# Design review of an antibody Fv against the collagen alpha-1(VIII) C1q domain

This site on the C1q domain of rabbit collagen alpha-1(VIII) posed a mixed chemical problem. Its strands presented aromatic side chains, while the adjoining loops offered glutamates, amides and backbone groups. A binder had to cover the greasy surface and also replace the water it stripped from the polar one. All structures and effects described here were computed, and none was confirmed by experiment.

Target sequence: PAYEMPAFTAELTAPFPPVGAPIKFDRLLYNGRQNYNPQTGIFTCEVPGVYYFAYHVHCKGGNVWVALFKNNEPVMYTYDEYKKGFLDQASGSAVLLLRPGDRVFLQMPSEQAAGLYAGQYVHSSFSGYLLYPM

Starting Fv: VH: EVQLVQSGAEVKKPGSSVKVSCKASGGPIRYYATSWVRQAPGQGLEWMGGILAILDKTNYAQKFQGRVTITADESTSTAYMELSSLRSEDTAVYYCARGKLFRPTSPIWGQGTLVTVSS VL: NFMLTQPHSVSESPGKTVTISCTRSSGSIGRNSVYWYQQRPGSAPTTVIYRNSNRPSGVPDRFSGSIDSSSNSASLTISGLKTEDEADYYCQSKDSSTKSYVFGGGTKLTVL

Folding the sequences together gives this model.
């Protein structure tokens, strides 16, 4: 039978999530195999292989600084400067080799740059999918 | 256990500058957000500015813009705050405070540095 | 910029509960985290609450922090007051648009 492959896209429903924990992108567009947990904001690898992850974050009301984590290590940083009266977007993506149990999530390093925005018609998002199993 | 140790007390004349240091006993400065706060005698706490060392990004309170410069030296894990064009109103205890990146941040404070500006 | 307004002083007897308010003049109190600091005479401040309601290691659980969006304020509550709690208390929050932090004016707690 057709079966779902690891793939997800989640959106943030409320602006300004807290620093110090994975960002909880809590509205699912898709969550194949349920490997992304919207209650924790964490993707947990089930099928070992090569994965693609992307994030799109909006900057309003403060600078935005986010890091993509693999397990306990930040592997990619993205920063955007807030200008008063503007709404801006920054994004990042990475290809990661994952083993079962590996965790991938987005987190903000500091409250000094935590202006991660979400609105009714302005969506910040986190996505990932399996490119190929290994 | 990170401890923050600041440079010693200073006495300065009006119009001069002071540079206060803040050294951590553990962990590279790039893993911290650092703030500088002062307290004039008998007064409350006043935020002066901060630095995200890994990004080399500073923010200053409007009141101090143009007079304060905050820097970091990763090789010695030391942050600095330099305040120029000193006036008697700048007499205060100057504190550094640091919060660790990514963890729930409970800022740790240095012991304070008394700067006295007198003619 | 905005202001954080605290009562100038509060007092209460040992064993009782005190609440120190911190009211934000503009912008939502819930938009930016609130920190609470304790400063005993002659000492550097120490953090007693970070990010609205979290206690650092070593801070007794009788210290608690809360946010009230309807009054646009934060509160520090200290139950089971002890004489060692006598200190100045400051709240702090951020103005993201100006990228500045602001302290409240401070509250002197006297334990009688």

Binder residues are marked HC (heavy chain) or LC (light chain), and unmarked residues belong to the target. Numbering runs sequentially along each chain. Each mutant was built on and compared with the reference, the best design up to that point.

1. HC Y31→R was paired with LC S96→N. The tyrosine had no steady target contact, and the serine hydrogen-bonded to the G61 backbone. The pair probably improved predicted binding slightly, and this mutant became the reference. HC R31 found no lasting partner and LC N96 only grazed G61, so the contacts did not explain the gain.

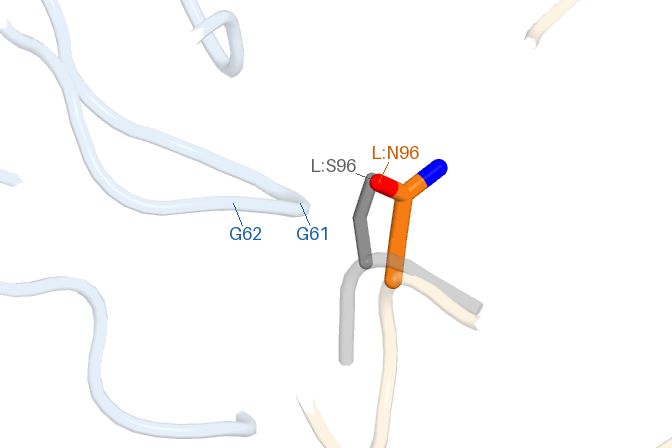
LC S96→N near G61 and G62, with the old side chain gray, the new one orange and target residues blue. The close-ups each come from a single predicted structure, whose polar contacts are dashed; only those that persist from model to model count as bonds in the text.

2. LC K99→D reversed the charge of a CDR-L3 lysine that formed a salt bridge with E81, lay against N63 and Y82, and hydrogen-bonded to N63 and the Y82 backbone. The mutant was predicted to perform like the reference and was not kept. Aspartate retained only the N63 contacts, which suggested that the salt bridge was dispensable here.

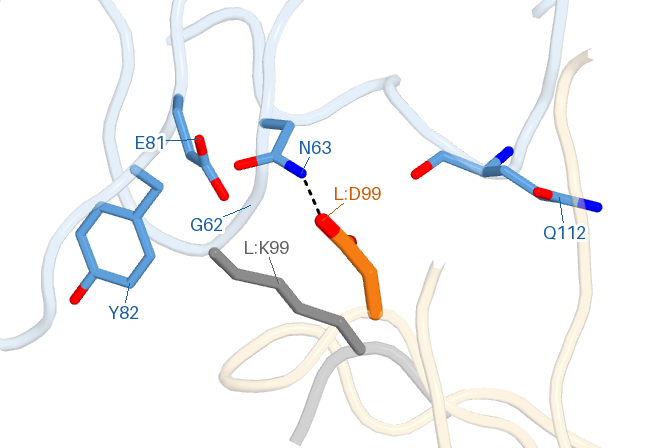
LC K99→D with G62, N63, E81, Y82 and Q112.

3. HC N59→V replaced a CDR-H2 asparagine that just brushed Q112. I'd call it neutral for predicted binding, and the reference stood. Valine made no steady contact, so the position seemed peripheral.

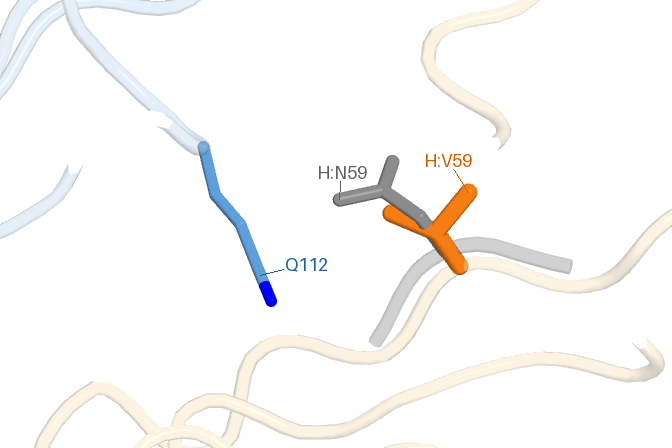
HC N59→V beside Q112.

4. HC F102→V came with LC R31→L. The CDR-H3 phenylalanine nestled among A67, F69, P74, Y77, Q107, M108 and P109, with its backbone hydrogen-bonded to Q107 and P109. The CDR-L1 arginine rested on F16 and bonded to the G61 backbone. With both introduced, the modelled complex was far weaker, and the pair was dropped. No reliable pose emerged. Valine was plausibly too short to fill the ring's pocket, but either mutation could have been responsible.

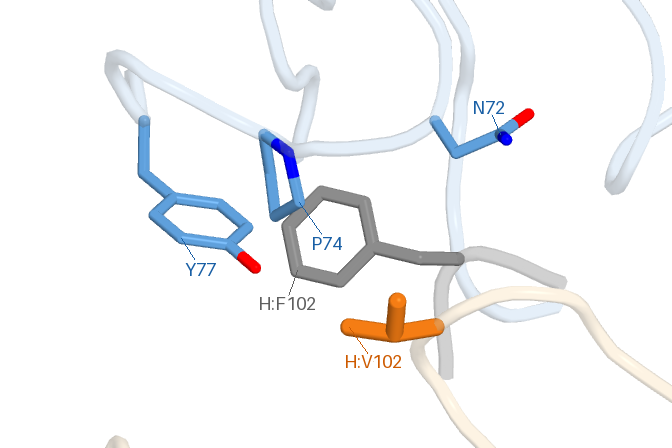
HC F102→V with N72, P74 and Y77, the old binder superimposed on the new pose.

5. HC F102→H alone put a smaller, polar ring into that same pocket. It probably made no difference to predicted binding, and phenylalanine stayed. Histidine still touched F69 and P109, kept both backbone bonds, and added hydrogen bonds to Y77 and Q107. These may have compensated for its reduced packing.

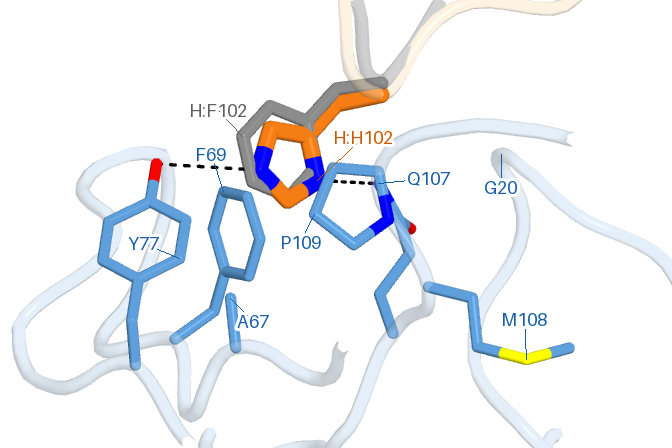
HC F102→H among A67, F69, Y77, Q107, M108 and P109.

6. HC L52→M, HC L55→I, HC P104→I and LC K94→Y were made together. Both CDR-H2 leucines lay against W65, with HC L52 also reaching Q112 and HC L55 reaching Y79. The proline touched V19 and G20, while the lysine leaned on Q112 and bonded to the E111 and Q112 backbones. In the predictions this mutant far outperformed the reference and replaced it. HC M52 and HC I55 kept their predecessors' partners, HC I104 kept V19, and LC Y94 kept both Q112 interactions. Elsewhere, HC I54 gained Y77 and LC N96 gained G62. Better shape matching over much the same surface was a plausible cause, though no single mutation could be credited.

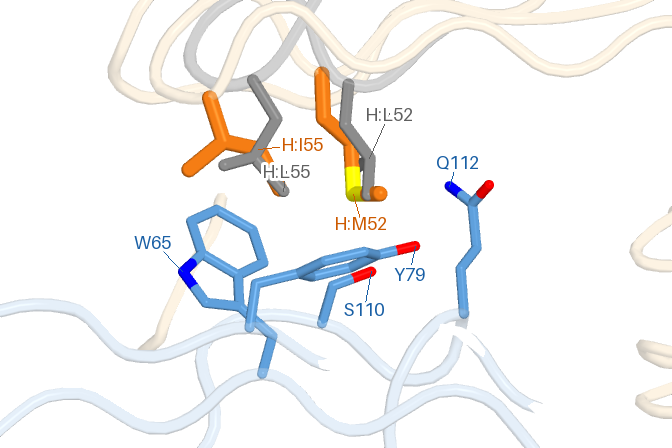
HC L52→M and HC L55→I with W65, Y79, S110 and Q112.

7. HC S106→P changed a CDR-H3 residue with no persistent target contact. I'd call it neutral for modelled binding, and it was not carried forward. Proline also stayed clear of the target, and the loop apparently tolerated its rigidity.

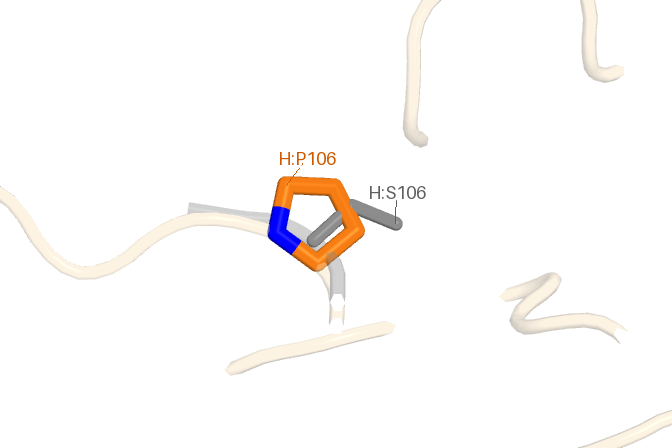
HC S106→P, with no target residue close enough to draw.

8. LC Y101→E replaced a CDR-L3 ring that rested against Q112. With glutamate introduced, the predicted complex was about as tight as before, and the reference held. The acid hydrogen-bonded to Q112, while LC Y94 lost its bond to that residue's backbone and HC F102 lost some packing. Gains and losses may have cancelled.

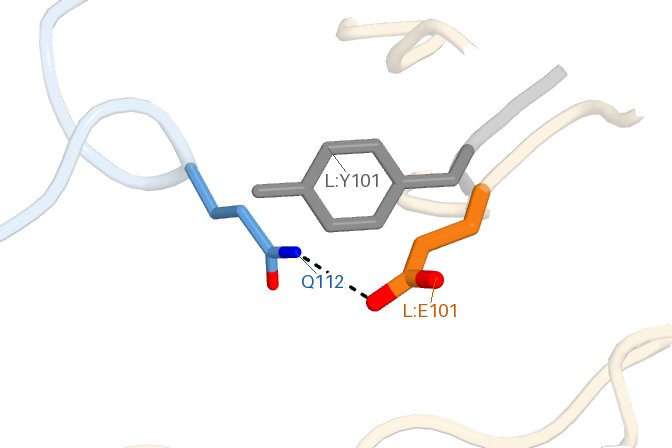
LC Y101→E beside Q112.

9. LC Y35→H accompanied LC K99→Y. The tyrosine touched and hydrogen-bonded to E111, and the lysine engaged N63, E81 and the Y82 backbone. The pair probably impaired predicted binding and was set aside. LC H35 preserved its E111 contacts, but LC Y99 gave up the salt bridge, LC S33 lost its bond to E111, and CDR-H2 lost contacts with Y77 and Y79. Since aspartate had been tolerated at LC 99, bulk seemed a likelier problem there than charge, although the histidine could also have contributed.

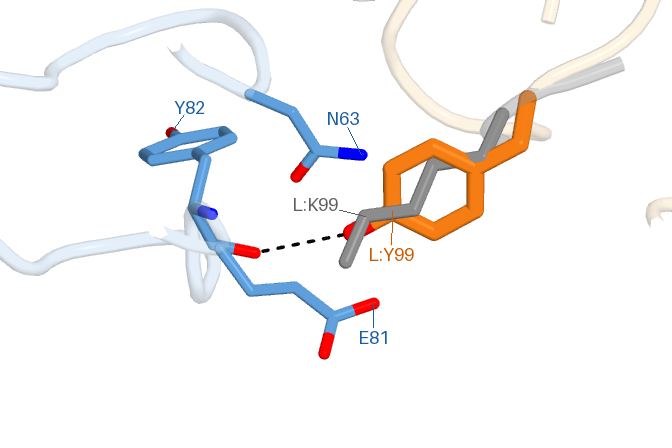
LC K99→Y with N63, E81 and Y82.

10. LC R31→M and LC N96→V replaced the arginine that held F16 and the G61 backbone and the asparagine that touched G62. The mutant was predicted to underperform the reference by a wide margin and was discarded. Methionine had no stable contact, and valine only skimmed G61 and G62. E111 also lost its hydrogen bond from LC S33 and its salt bridge with LC R51. Removing the two polar side chains may have unsettled the light chain across these loops.

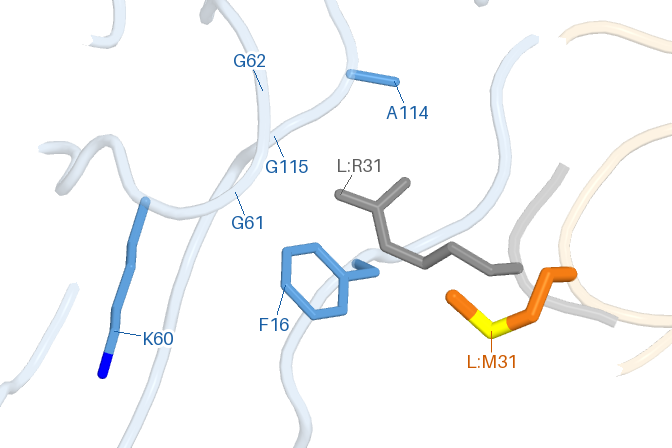
LC R31→M with F16, K60, G61, G62, A114 and G115.

11. LC K99→W alone replaced the lysine that spanned N63, E81 and Y82. I'd call it a heavy loser for predicted binding, and lysine stayed. Tryptophan left those partners for Q112 and A113, while HC I55 and HC K57 both came off Y79. Read alongside the aspartate and tyrosine variants, this suggested that a large ring fitted poorly here and disturbed the neighbouring heavy-chain packing.

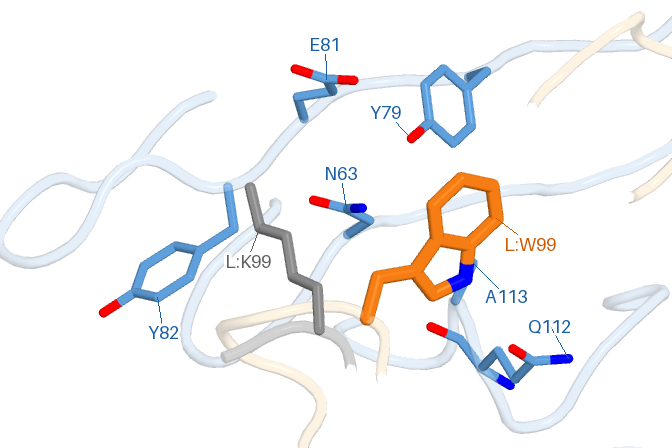
LC K99→W with N63, Y79, E81, Y82, Q112 and A113.

12. HC I55→M was combined with LC R31→Y. The isoleucine sat against W65 and Y79, and the arginine engaged F16 and G61. When both were introduced, the computed complex was weaker, so neither was kept. Methionine maintained both aromatic contacts, whereas tyrosine found no steady partner. That pointed toward loss of the arginine as the cause, without isolating it.

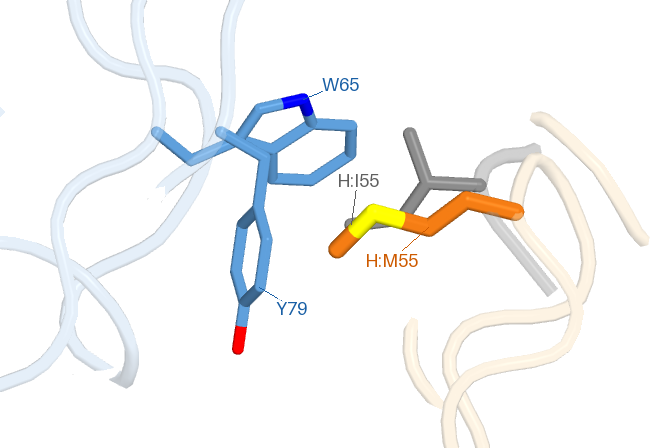
HC I55→M with W65 and Y79.

13. HC L101→I shifted the branch point of a CDR-H3 side chain lying against W65 and P109. It probably impaired modelled binding, and leucine was retained. Isoleucine reached the same partners, but HC F102 lost its packing with Q107 and M108, and HC I104 lost V19. Branching next to the backbone may have nudged the rest of the loop out of place.

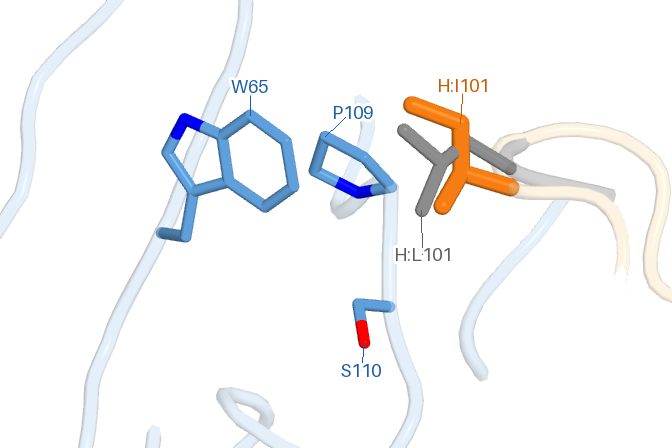
HC L101→I with W65, P109 and S110.

14. LC N96→S restored the starting residue where asparagine touched G62. The mutant performed like the reference in the predictions, and asparagine remained. Serine made only glancing contact with G61, G62 and Y82, while LC K99 gained packing against Y82. Either small polar residue appeared adequate.

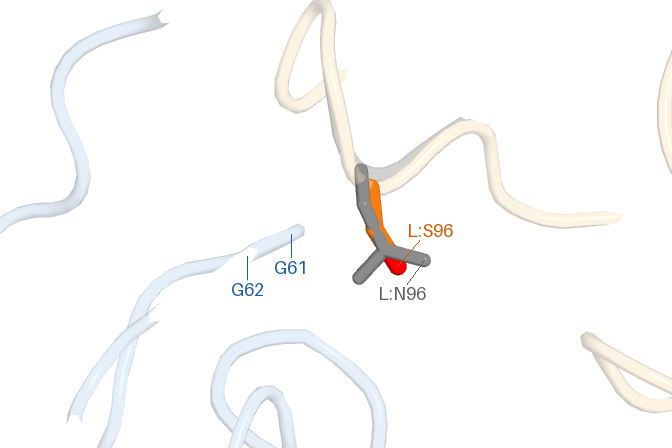
LC N96→S near G61 and G62.

15. HC L101→I, HC F102→V, LC Y35→D and LC Y94→Q were introduced together. The heavy-chain residues covered W65, P109 and the pocket around F69, and the two tyrosines held E111 and Q112. I'd call the set a major loser for predicted binding, and it was dropped. The pose was too uncertain to assign contacts. The isoleucine had already fared poorly alone, valine may have underfilled the pocket, and aspartate may have repelled E111, but their shares could not be separated.

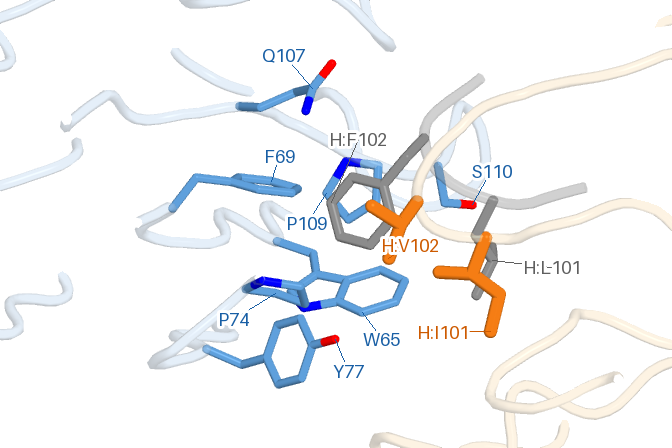
HC F102→V and HC L101→I with W65, F69, P74, Y77, Q107, P109 and S110.

16. HC M52→I was paired with LC N96→S. The methionine contacted W65 and Q112, and the asparagine contacted G62. With both in place, predicted binding was essentially unchanged, and the reference stood. Isoleucine kept both partners, serine made only light contacts, and HC R31 gained a hydrogen bond to Y77 as HC I54 left it. HC 52 seemed to accept more than one aliphatic shape.

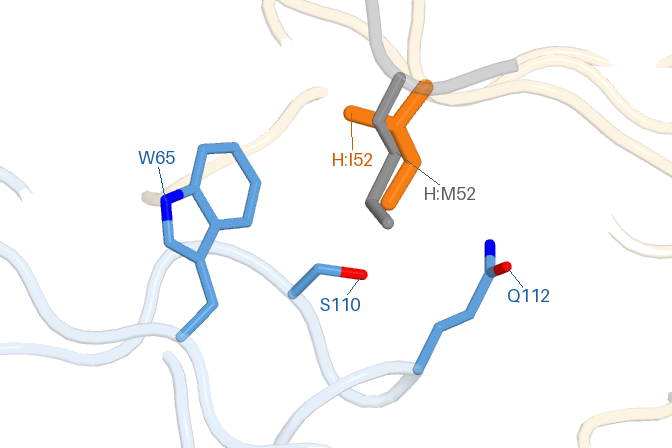
HC M52→I with W65, S110 and Q112.

17. LC Y101→Q exchanged the ring resting on Q112 for a neutral amide. It probably improved predicted binding slightly, and the mutant became the reference. Glutamine scarcely reached Q112, so its contacts left the gain unexplained. As with glutamate, the ring appeared unnecessary.

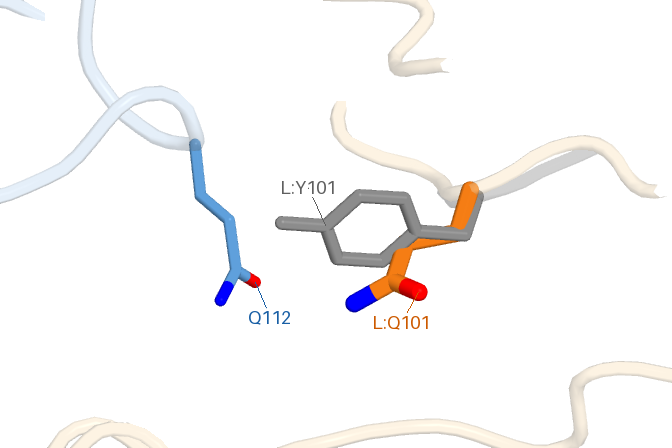
LC Y101→Q beside Q112.

Mutant 17 was the best overall and was predicted to bind far better than the start. It carried HC Y31→R, HC L52→M, HC L55→I, HC P104→I, LC K94→Y, LC S96→N and LC Y101→Q.

Final Fv: VH: EVQLVQSGAEVKKPGSSVKVSCKASGGPIRRYATSWVRQAPGQGLEWMGGIMAIIDKTNYAQKFQGRVTITADESTSTAYMELSSLRSEDTAVYYCARGKLFRITSPIWGQGTLVTVSS VL: NFMLTQPHSVSESPGKTVTISCTRSSGSIGRNSVYWYQQRPGSAPTTVIYRNSNRPSGVPDRFSGSIDSSSNSASLTISGLKTEDEADYYCQSYDNSTKSQVFGGGTKLTVL

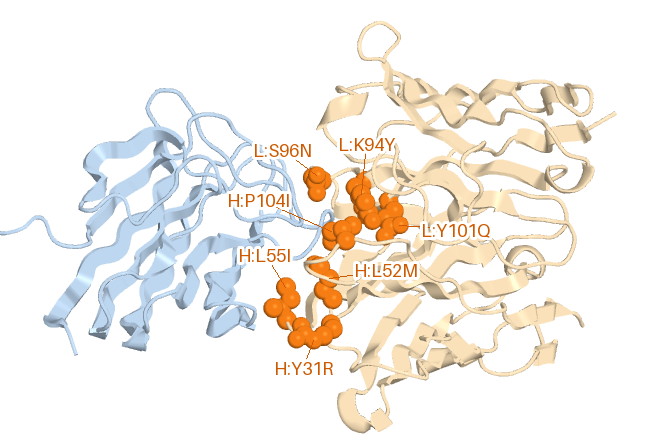
The whole final complex, with the target pale blue, the binder pale orange and side chains that differ from the start as orange spheres.

The predictions favored a largely hydrophobic heavy-chain surface over the target's strands. Aliphatic side chains at HC 52, 54, 55 and 101 surrounded W65, with leucine preferred to isoleucine at HC 101. A flat ring at HC 102, phenylalanine or histidine, occupied the pocket by F69 and P109. At the margins, HC I104 covered V19 and HC K57 paired with E81.

Against the loops, they favored light-chain hydrogen-bond donors: LC R31 by F16, LC S33, LC Y35 and LC R51 around E111, a small polar residue at LC 96, and glutamine at LC 101, with LC Y94 lying against E111 and Q112. LC 99 accepted lysine or aspartate, but the predictions argued against a bulky aromatic there. They also disfavored every mutant that removed LC R31 or put valine at HC 102, although those mutations were only tested in combination with others.